Q: The target is a bacterial HEAT repeat domain-containing protein: MTIIDKLATSLHRKDEGPNQELAKEIANRDDRAAVKELVDNLHHSDKNIQSDCIKVLYEIGDLQPSLIAEYIQEFVAMLDHKNNRLVWGL

The starting nanobody, numbered sequentially like the target, is: QVQLVQSGGGLVQAGGSLRLSCAASVRLSRYGMDGWYRQAPGKQRELVADILGGGGTIYADSGKGRFTISRDNAKNTVYLQMNRLKPEDTAVYYCHALDASDGITAAWGQGTQVTVSS

This is the structural model for those sequences.
Amino acid sequence: MTIIDKLATSLHRKDEGPNQELAKEIANRDDRAAVKELVDNLHHSDKNIQSDCIKVLYEIGDLQPSLIAEYIQEFVAMLDHKNNRLVWGL
Amino acid sequence: QVQLVQSGGGLVQAGGSLRLSCAASVRLSRYGMDGWYRQAPGKQRELVADILGGGGTIYADSGKGRFTISRDNAKNTVYLQMNRLKPEDTAVYYCHALDASDGITAAWGQGTQVTVSS
């Protein structure tokens, strides 16, 4: 079972419970490979999977920021691109 | 639709302190993140600090130990306290806000110049 299989979307859930539980599991185990898998799936073709990955990464960051620190600039760039509302300074 | 209004910044001597503020027009959710990036002449934009919806903080090495990010949720305002400033901290500082709740909301502040003289 992959990290993607544990996301709320993969479990056919509409609530954040599965994503929050997955984030706690990853943070508690200091699972850096799982964090990388979530980051790699920020480009997933299914928008619901992308959204769940982003939310799990946020939840992990709230529990143990060091797990996502090395990815934070890439994460910010990805979210800005998806929003397509980025207004870069003067 | 989120608008960010920056304040603070300016000219300070090395060793001095500044506090930057960034007020948001709406409160970000638990899936929100606020922070600062900076860009010096001839350099790429770089992270300074971020604060997550649950209070987790992330600092770039360049300001670690000297800079403190904090948030006042009642005012929807994020602060960057910069102490023991060095000439190499001279840059334009941009705040940003992201929220990945129902849709991705992203905004950048207008930028403020910080100049640290030796």

All structures here are computed, and so is every verdict on whether binding rises, falls or holds.

What does S101G in CDR3 do?

A: Predicted affinity is essentially unchanged. The serine only grazes the target's K55, as does the glycine, so the hydroxyl appears to add little. The starting design remains the baseline.

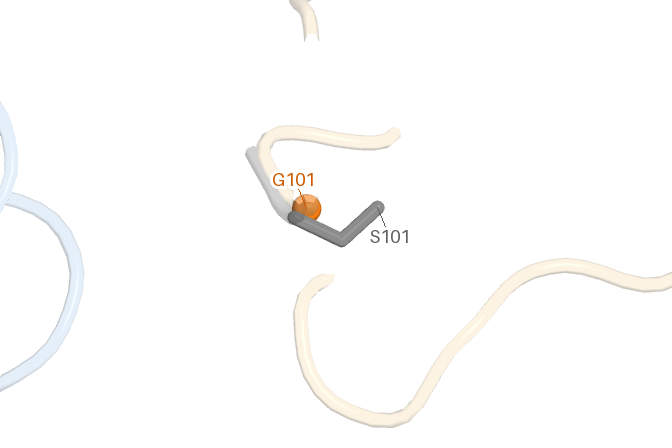
S101G is shown with the old side chain in gray and the new in orange, while target residues, blue in these close-ups, are too distant to be drawn. Dashes in these pictures mark polar contacts in a single prediction; the discussion ignores those that don't recur across predictions.

Q: What about R30Y in CDR1, G54E in CDR2 and T105Y in CDR3?

A: This design is predicted to bind far worse and is dropped. In the baseline, R30 forms a salt bridge with the target's E59, G54 hydrogen-bonds through backbone to the target's D62, and T105 brushes the target's N83. The variant cannot be placed reliably, so its contacts are unknown. A glutamate beside D62 could be repelled, but no substitution is isolated.

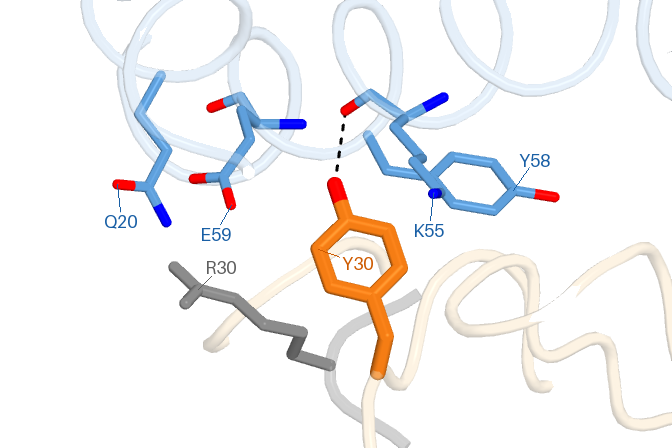
R30Y is shown with target residues Q20, K55, Y58 and E59.

Q: And T57P with I58L, both in CDR2?

A: Predicted affinity is lower, so the baseline stays. The binder's T57 only skims the target's P65, while its I58 nestles against the target's I68, A69 and I72. Proline may strain the backbone, or leucine may fit that nonpolar patch poorly; the modelled pose is too uncertain to tell.

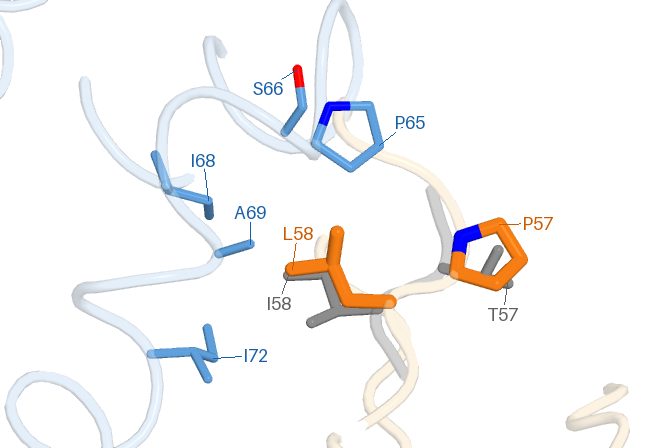
I58L and T57P are overlaid on the earlier pose, near target residues P65, I68, A69 and I72.

Q: How do Y31T in CDR1, G54A and T105K fare?

A: The combination is computed to be unfavorable and is set aside. The binder's Y31 lies against the target's K55, Y58 and E59, hydrogen-bonding to the latter two. Threonine probably cannot cover that surface, though with simultaneous changes and no dependable pose, the cause stays open.

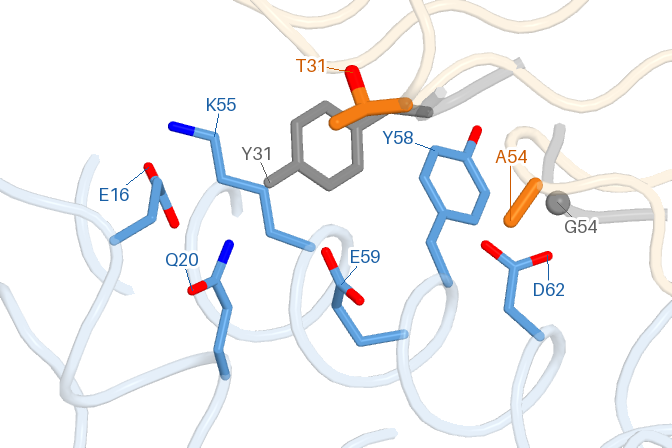
Y31T and G54A are shown with target residues including K55, Y58, E59 and D62.

Q: What happens with G53N alone, in CDR2?

A: It is expected to be a weaker binder and is not kept. The glycine sits at the fringe of the target's D62. No trustworthy pose emerges for asparagine, which may be too bulky for this part of the loop.

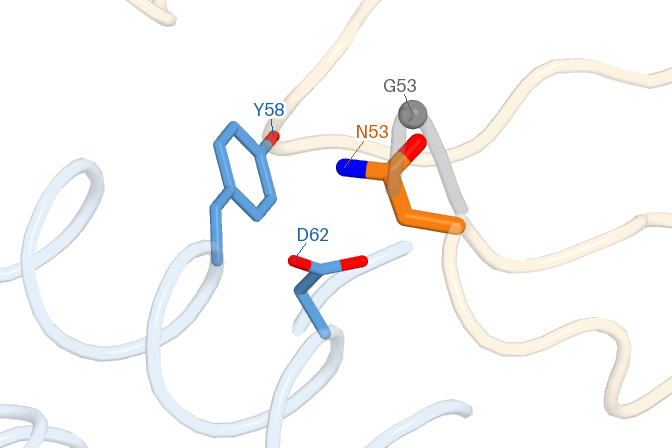
G53N is shown with target residues Y58 and D62.

Q: And G53D?

A: Predicted affinity is far lower, and the baseline holds. The pose is again unreliable. Aspartate is about the size of asparagine, so the larger penalty plausibly comes from putting a negative charge near the target's D62.

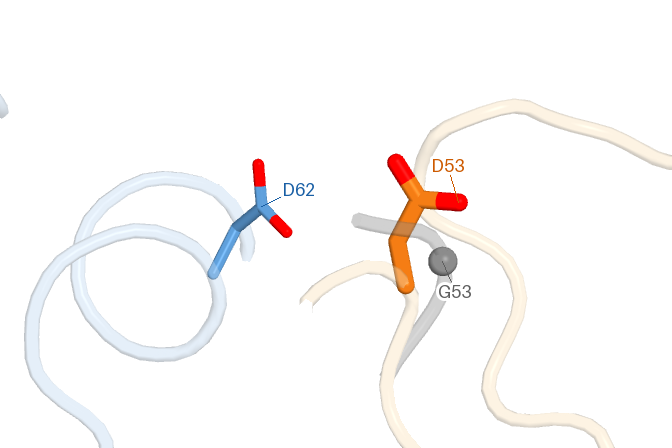
G53D is shown with target residue D62.

Q: What comes of L52F in CDR2, with A100V and A106S in CDR3?

A: This design is predicted to bind far better and becomes the baseline. Where L52 meets only the target's G61, the broad ring of F52 also covers Y58 and D62. V100 adds the target's I54 to alanine's contact with Y58. S106 turns a simple contact with the target's N83 into hydrogen bonds to D80 and N83. Fuller packing and better polar pairing could both contribute, but this design cannot divide the credit.

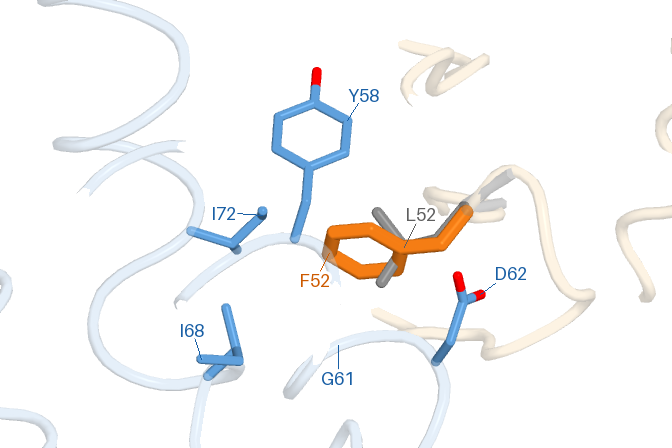
L52F is shown with target residues Y58, G61, D62, I68 and I72.

Q: What does G53S do on that background?

A: Predicted affinity holds about level, so the baseline is unchanged. Like glycine, serine makes only glancing contact with the target's D62, while the binder's S106 loses its hydrogen bond to the target's N83. A small, uncharged side chain seems tolerated at 53.

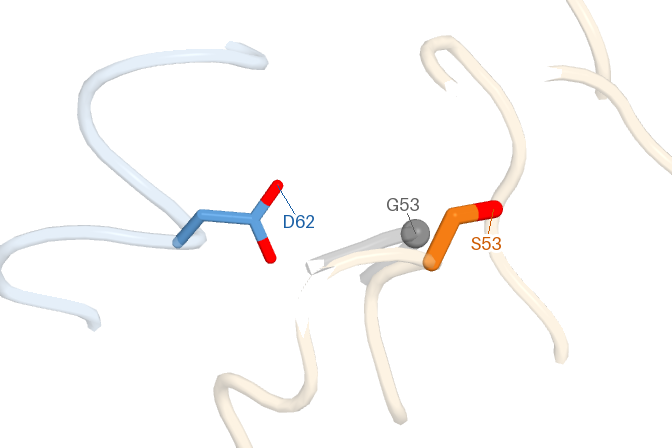
G53S is shown with target residue D62.

Q: How about R30Y and G54R, with I104V in CDR3?

A: The set is computed to be neutral and is not adopted. Y30 replaces the salt bridge to the target's E59 with packing and a hydrogen bond, and bonds through backbone to the target's Y58. R54 forms salt bridges with the target's E59 and D62. V104 keeps the target's L79 and K82 but loses N83. Gains and losses may cancel. Evidently Y30 can be accommodated, at least in this company.

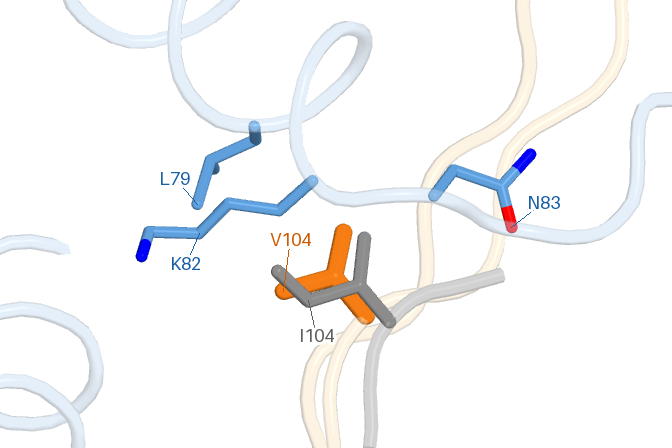
I104V is shown with target residues L79, K82 and N83.

Q: What about Y31E, G53Y and I58F?

A: The result is expected to be a much weaker binder and is discarded. E31 retains the target's Y58 but loses K55 and E59, and the binder's R30 loses its salt bridge to E59, possibly because an acid now sits nearby. Y53 still only grazes the target's D62. The binder's F58 touches just A69, where isoleucine reaches the target's P65, I68, A69 and I72. Any of these changes could be responsible.

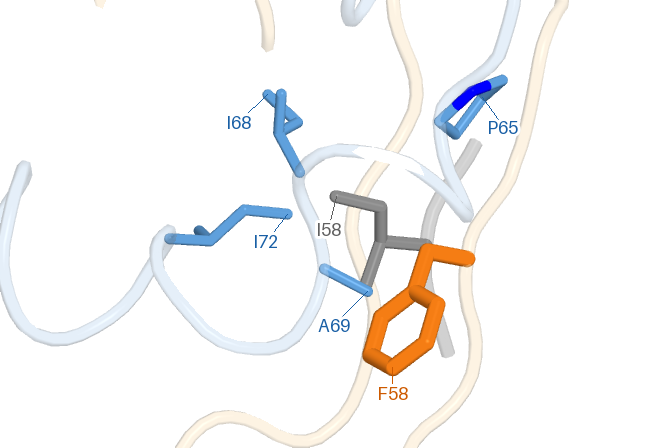
I58F is shown with target residues P65, I68, A69 and I72.

Q: And R30P by itself?

A: It is predicted to bind worse, leaving the baseline in place. Proline makes no lasting target contact, so the salt bridge to the target's E59 goes, as does the hydrogen bond from the binder's Y31 to E59. Proline's rigid backbone may disturb CDR1 beyond simply removing a charge.

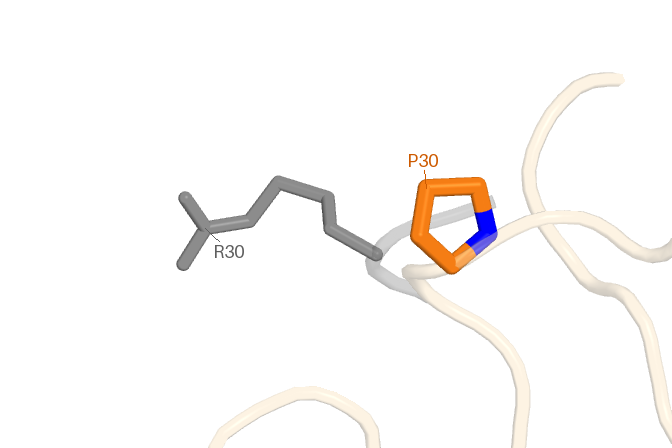
R30P is shown with the old binder overlaid on the new pose and no target residue near enough to draw.

Q: What follows from F52H, V100L and S106T?

A: Predicted affinity is lower, and these are not carried forward. H52 and L100 touch the same target residues as their predecessors. T106, however, rests against the target's L79 instead of hydrogen-bonding to D80 and N83, and the binder's G55 and G56 lose their backbone bonds to the target's D62. The lost polar contacts are a plausible cause, though not a separable one.

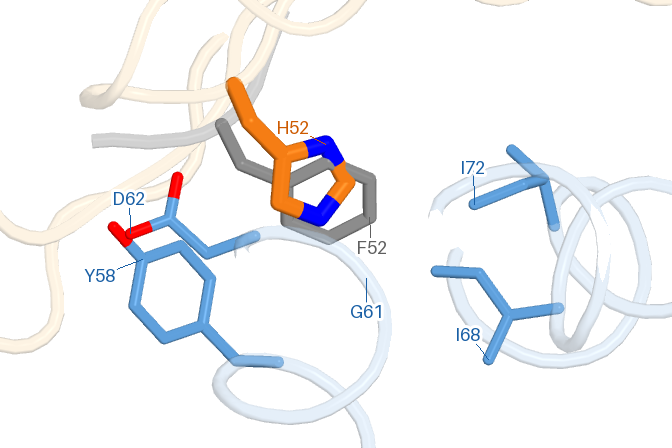
F52H is shown with target residues Y58, G61, D62, I68 and I72.

Q: How do G32A and M33L in CDR1 turn out?

A: The pair is computed to be favorable and gives the next baseline. G32 only brushes the target's Y58, whereas A32 makes a backbone hydrogen bond to it. L33 meets the target's F75 in place of methionine's Y58 and I72. Alanine may steady the loop, but the contacts explain the gain only partly, since R30's salt bridge and the bonds from G55 and G56 to the target's D62 drop out.

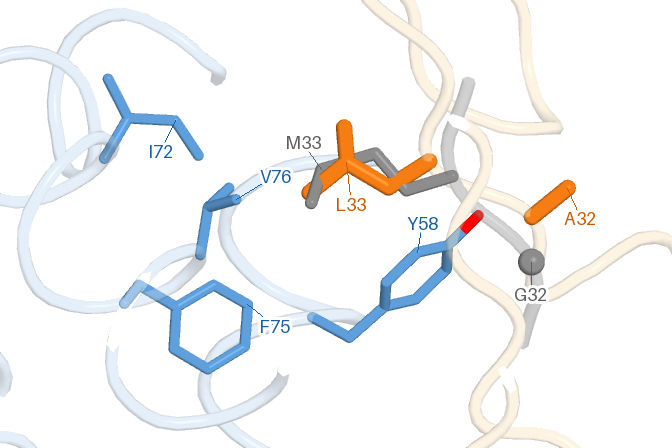
M33L and G32A are shown with target residues Y58, I72, F75 and V76.

Q: What about the neighboring substitution, D34M?

A: Predicted affinity is higher, and it joins the baseline. Neither residue makes steady contact with the target, so the effect is presumably indirect, perhaps through better packing within the nanobody. The binder's Y31 gains contact with the target's K55 and E59, and its G55 regains the bond to D62, although L33 and V100 lose some packing.

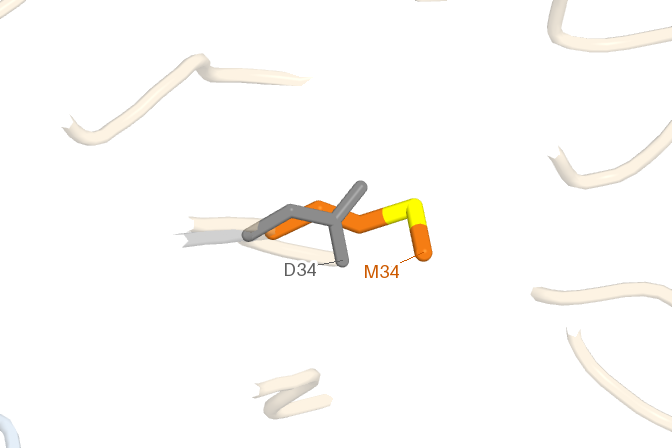
D34M is shown with no target residue close enough to draw.

Q: And Y31G with G56N in CDR2 and S101I?

A: This design is predicted to bind much worse and is rejected. G31 has only a backbone bond to the target's Y58, giving up tyrosine's packing across K55, Y58 and E59 and its hydrogen bond to E59. N56 still bonds to the target's D62 and adds P65, while I101 loses serine's backbone bond to the target's K55. Losing the ring is a likely cost, though Y31 is never changed alone.

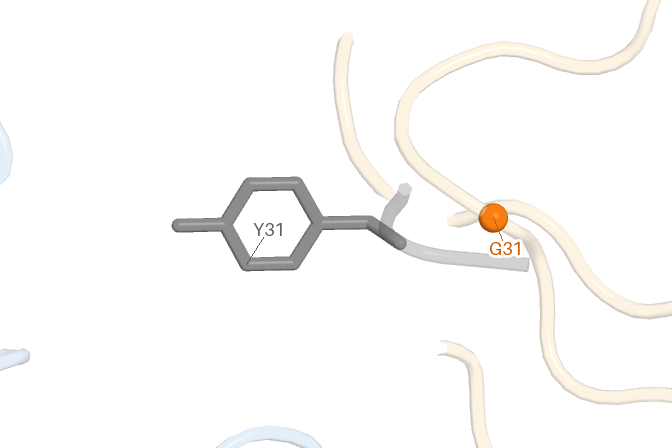
Y31G is shown with the old binder overlaid on the new pose and no target residue in range.

Q: What do G53S and G55N in CDR2 do together with S101G?

A: The design is expected to be a stronger binder and takes over as the baseline. S53 keeps glycine's backbone bond to the target's Y58 and adds a hydrogen bond to D62, a natural partner for a hydroxyl. N55 and G101 preserve backbone bonds to the target's D62 and K55, respectively. G53S and S101G are each computed to be neutral on earlier backgrounds, so the gain could come from N55, the combination or the altered CDR1.

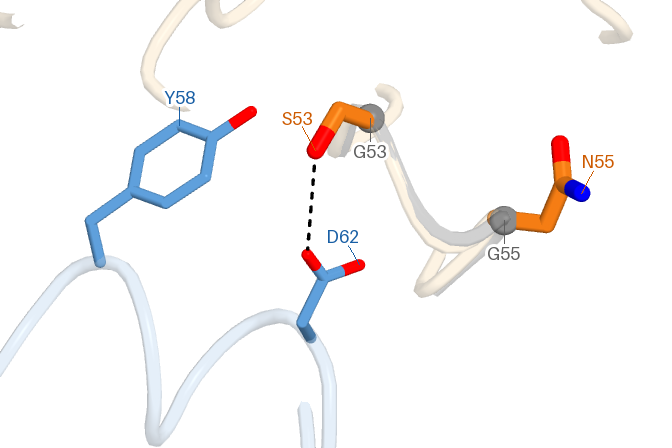
G53S and G55N are shown with target residues Y58 and D62.

Q: What if F52L restores the original leucine?

A: Predicted affinity is far lower, so phenylalanine stays. Leucine still touches the target's Y58 and G61 but no longer reaches D62, and the binder's S53 loses its hydrogen bond there. This isolated change shows that F52 matters in the predictions, probably because its ring fills the space and helps hold CDR2 against D62.

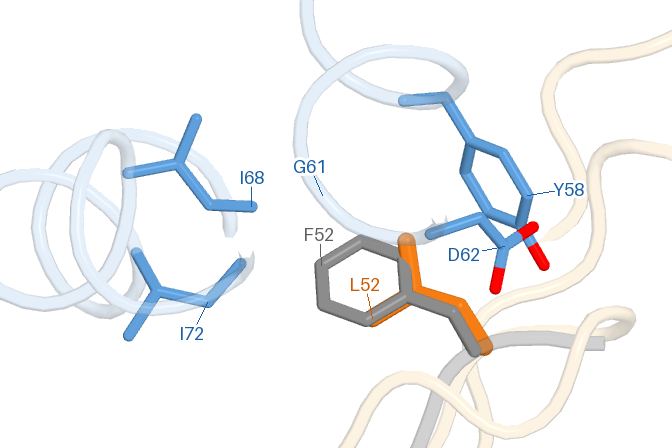
F52L is shown with target residues Y58, G61, D62, I68 and I72.

Q: And F52L combined with G56V and S106G?

A: That is computed to be strongly unfavorable and is not retained. The binder shifts, with L52 leaving the target's G61 and D62 to lie against Y58, F75 and V76. V56 trades its backbone bond to D62 for contact with the target's G61 and I72, and G106 loses the hydrogen bonds to the target's D80 and N83. F52L is already costly alone, so the others' share is unclear.

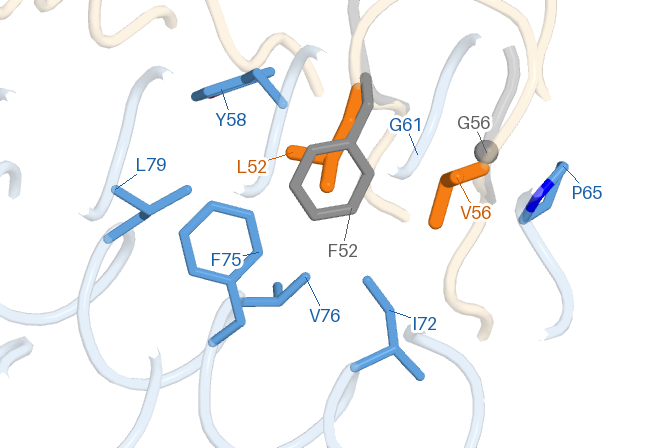
F52L and G56V are shown with the old binder overlaid on the new pose, near target residues including Y58, G61, I72 and F75.

Q: How do L33Y and I104T fare?

A: They give a design predicted to bind far worse, and the baseline stands. Leucine here contacts the target's I72, and Y33 adds Y58 and V76, yet the binder's I58, H96 and L98 each lose packing. T104 keeps the target's L79 but loses K82. The larger ring may crowd its neighbors, or threonine may be too small and polar for its site.

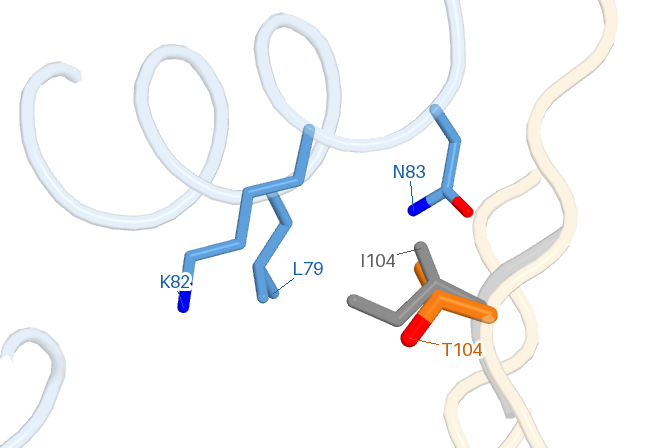
I104T is shown with target residues L79, K82 and N83.

Q: Which design is best overall?

A: The one carrying G32A, M33L, D34M, L52F, G53S, G55N, A100V, S101G and A106S. It has a confidently modelled interface and is predicted to bind far better than the start. Its sequence is: QVQLVQSGGGLVQAGGSLRLSCAASVRLSRYALMGWYRQAPGKQRELVADIFSGNGTIYADSGKGRFTISRDNAKNTVYLQMNRLKPEDTAVYYCHALDVGDGITSAWGQGTQVTVSS

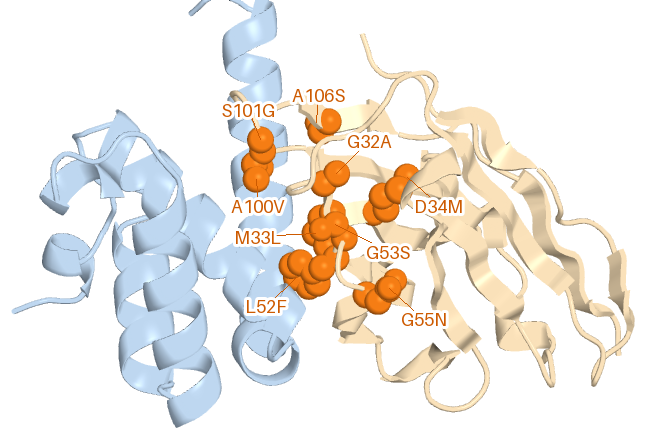
The final complex is shown with the target in pale blue, the binder in pale orange and side chains differing from the start as orange spheres.

Q: What does this target want from a binder?

A: The predictions favor a firm hold on the target's helical stretch from Y58 to D62. The clearest preference is phenylalanine at binder position 52, covering Y58, G61 and D62. Beside it, glycine or serine suits 53, and the backbone of 54 to 56 hydrogen-bonds to D62. In CDR1, the favored designs keep tyrosine at 31 across the target's K55, Y58 and E59, a polar partner for E59 at 30, and methionine rather than aspartate at 34.

With less direct evidence, they favor aliphatic side chains at binder positions 33, 58, 98, 100 and 104, against the target's I54, I68, A69, I72, V76 and L79. The binder's H96 and S106 supply hydrogen bonds to the target's D80, with S106 also reaching N83.

The predictions argue against leucine at binder position 52, asparagine or especially aspartate at 53, and proline at 30. From combined substitutions only, they also discourage an acid at 54, removing the ring at 31, and aromatic bulk at 33 or 58.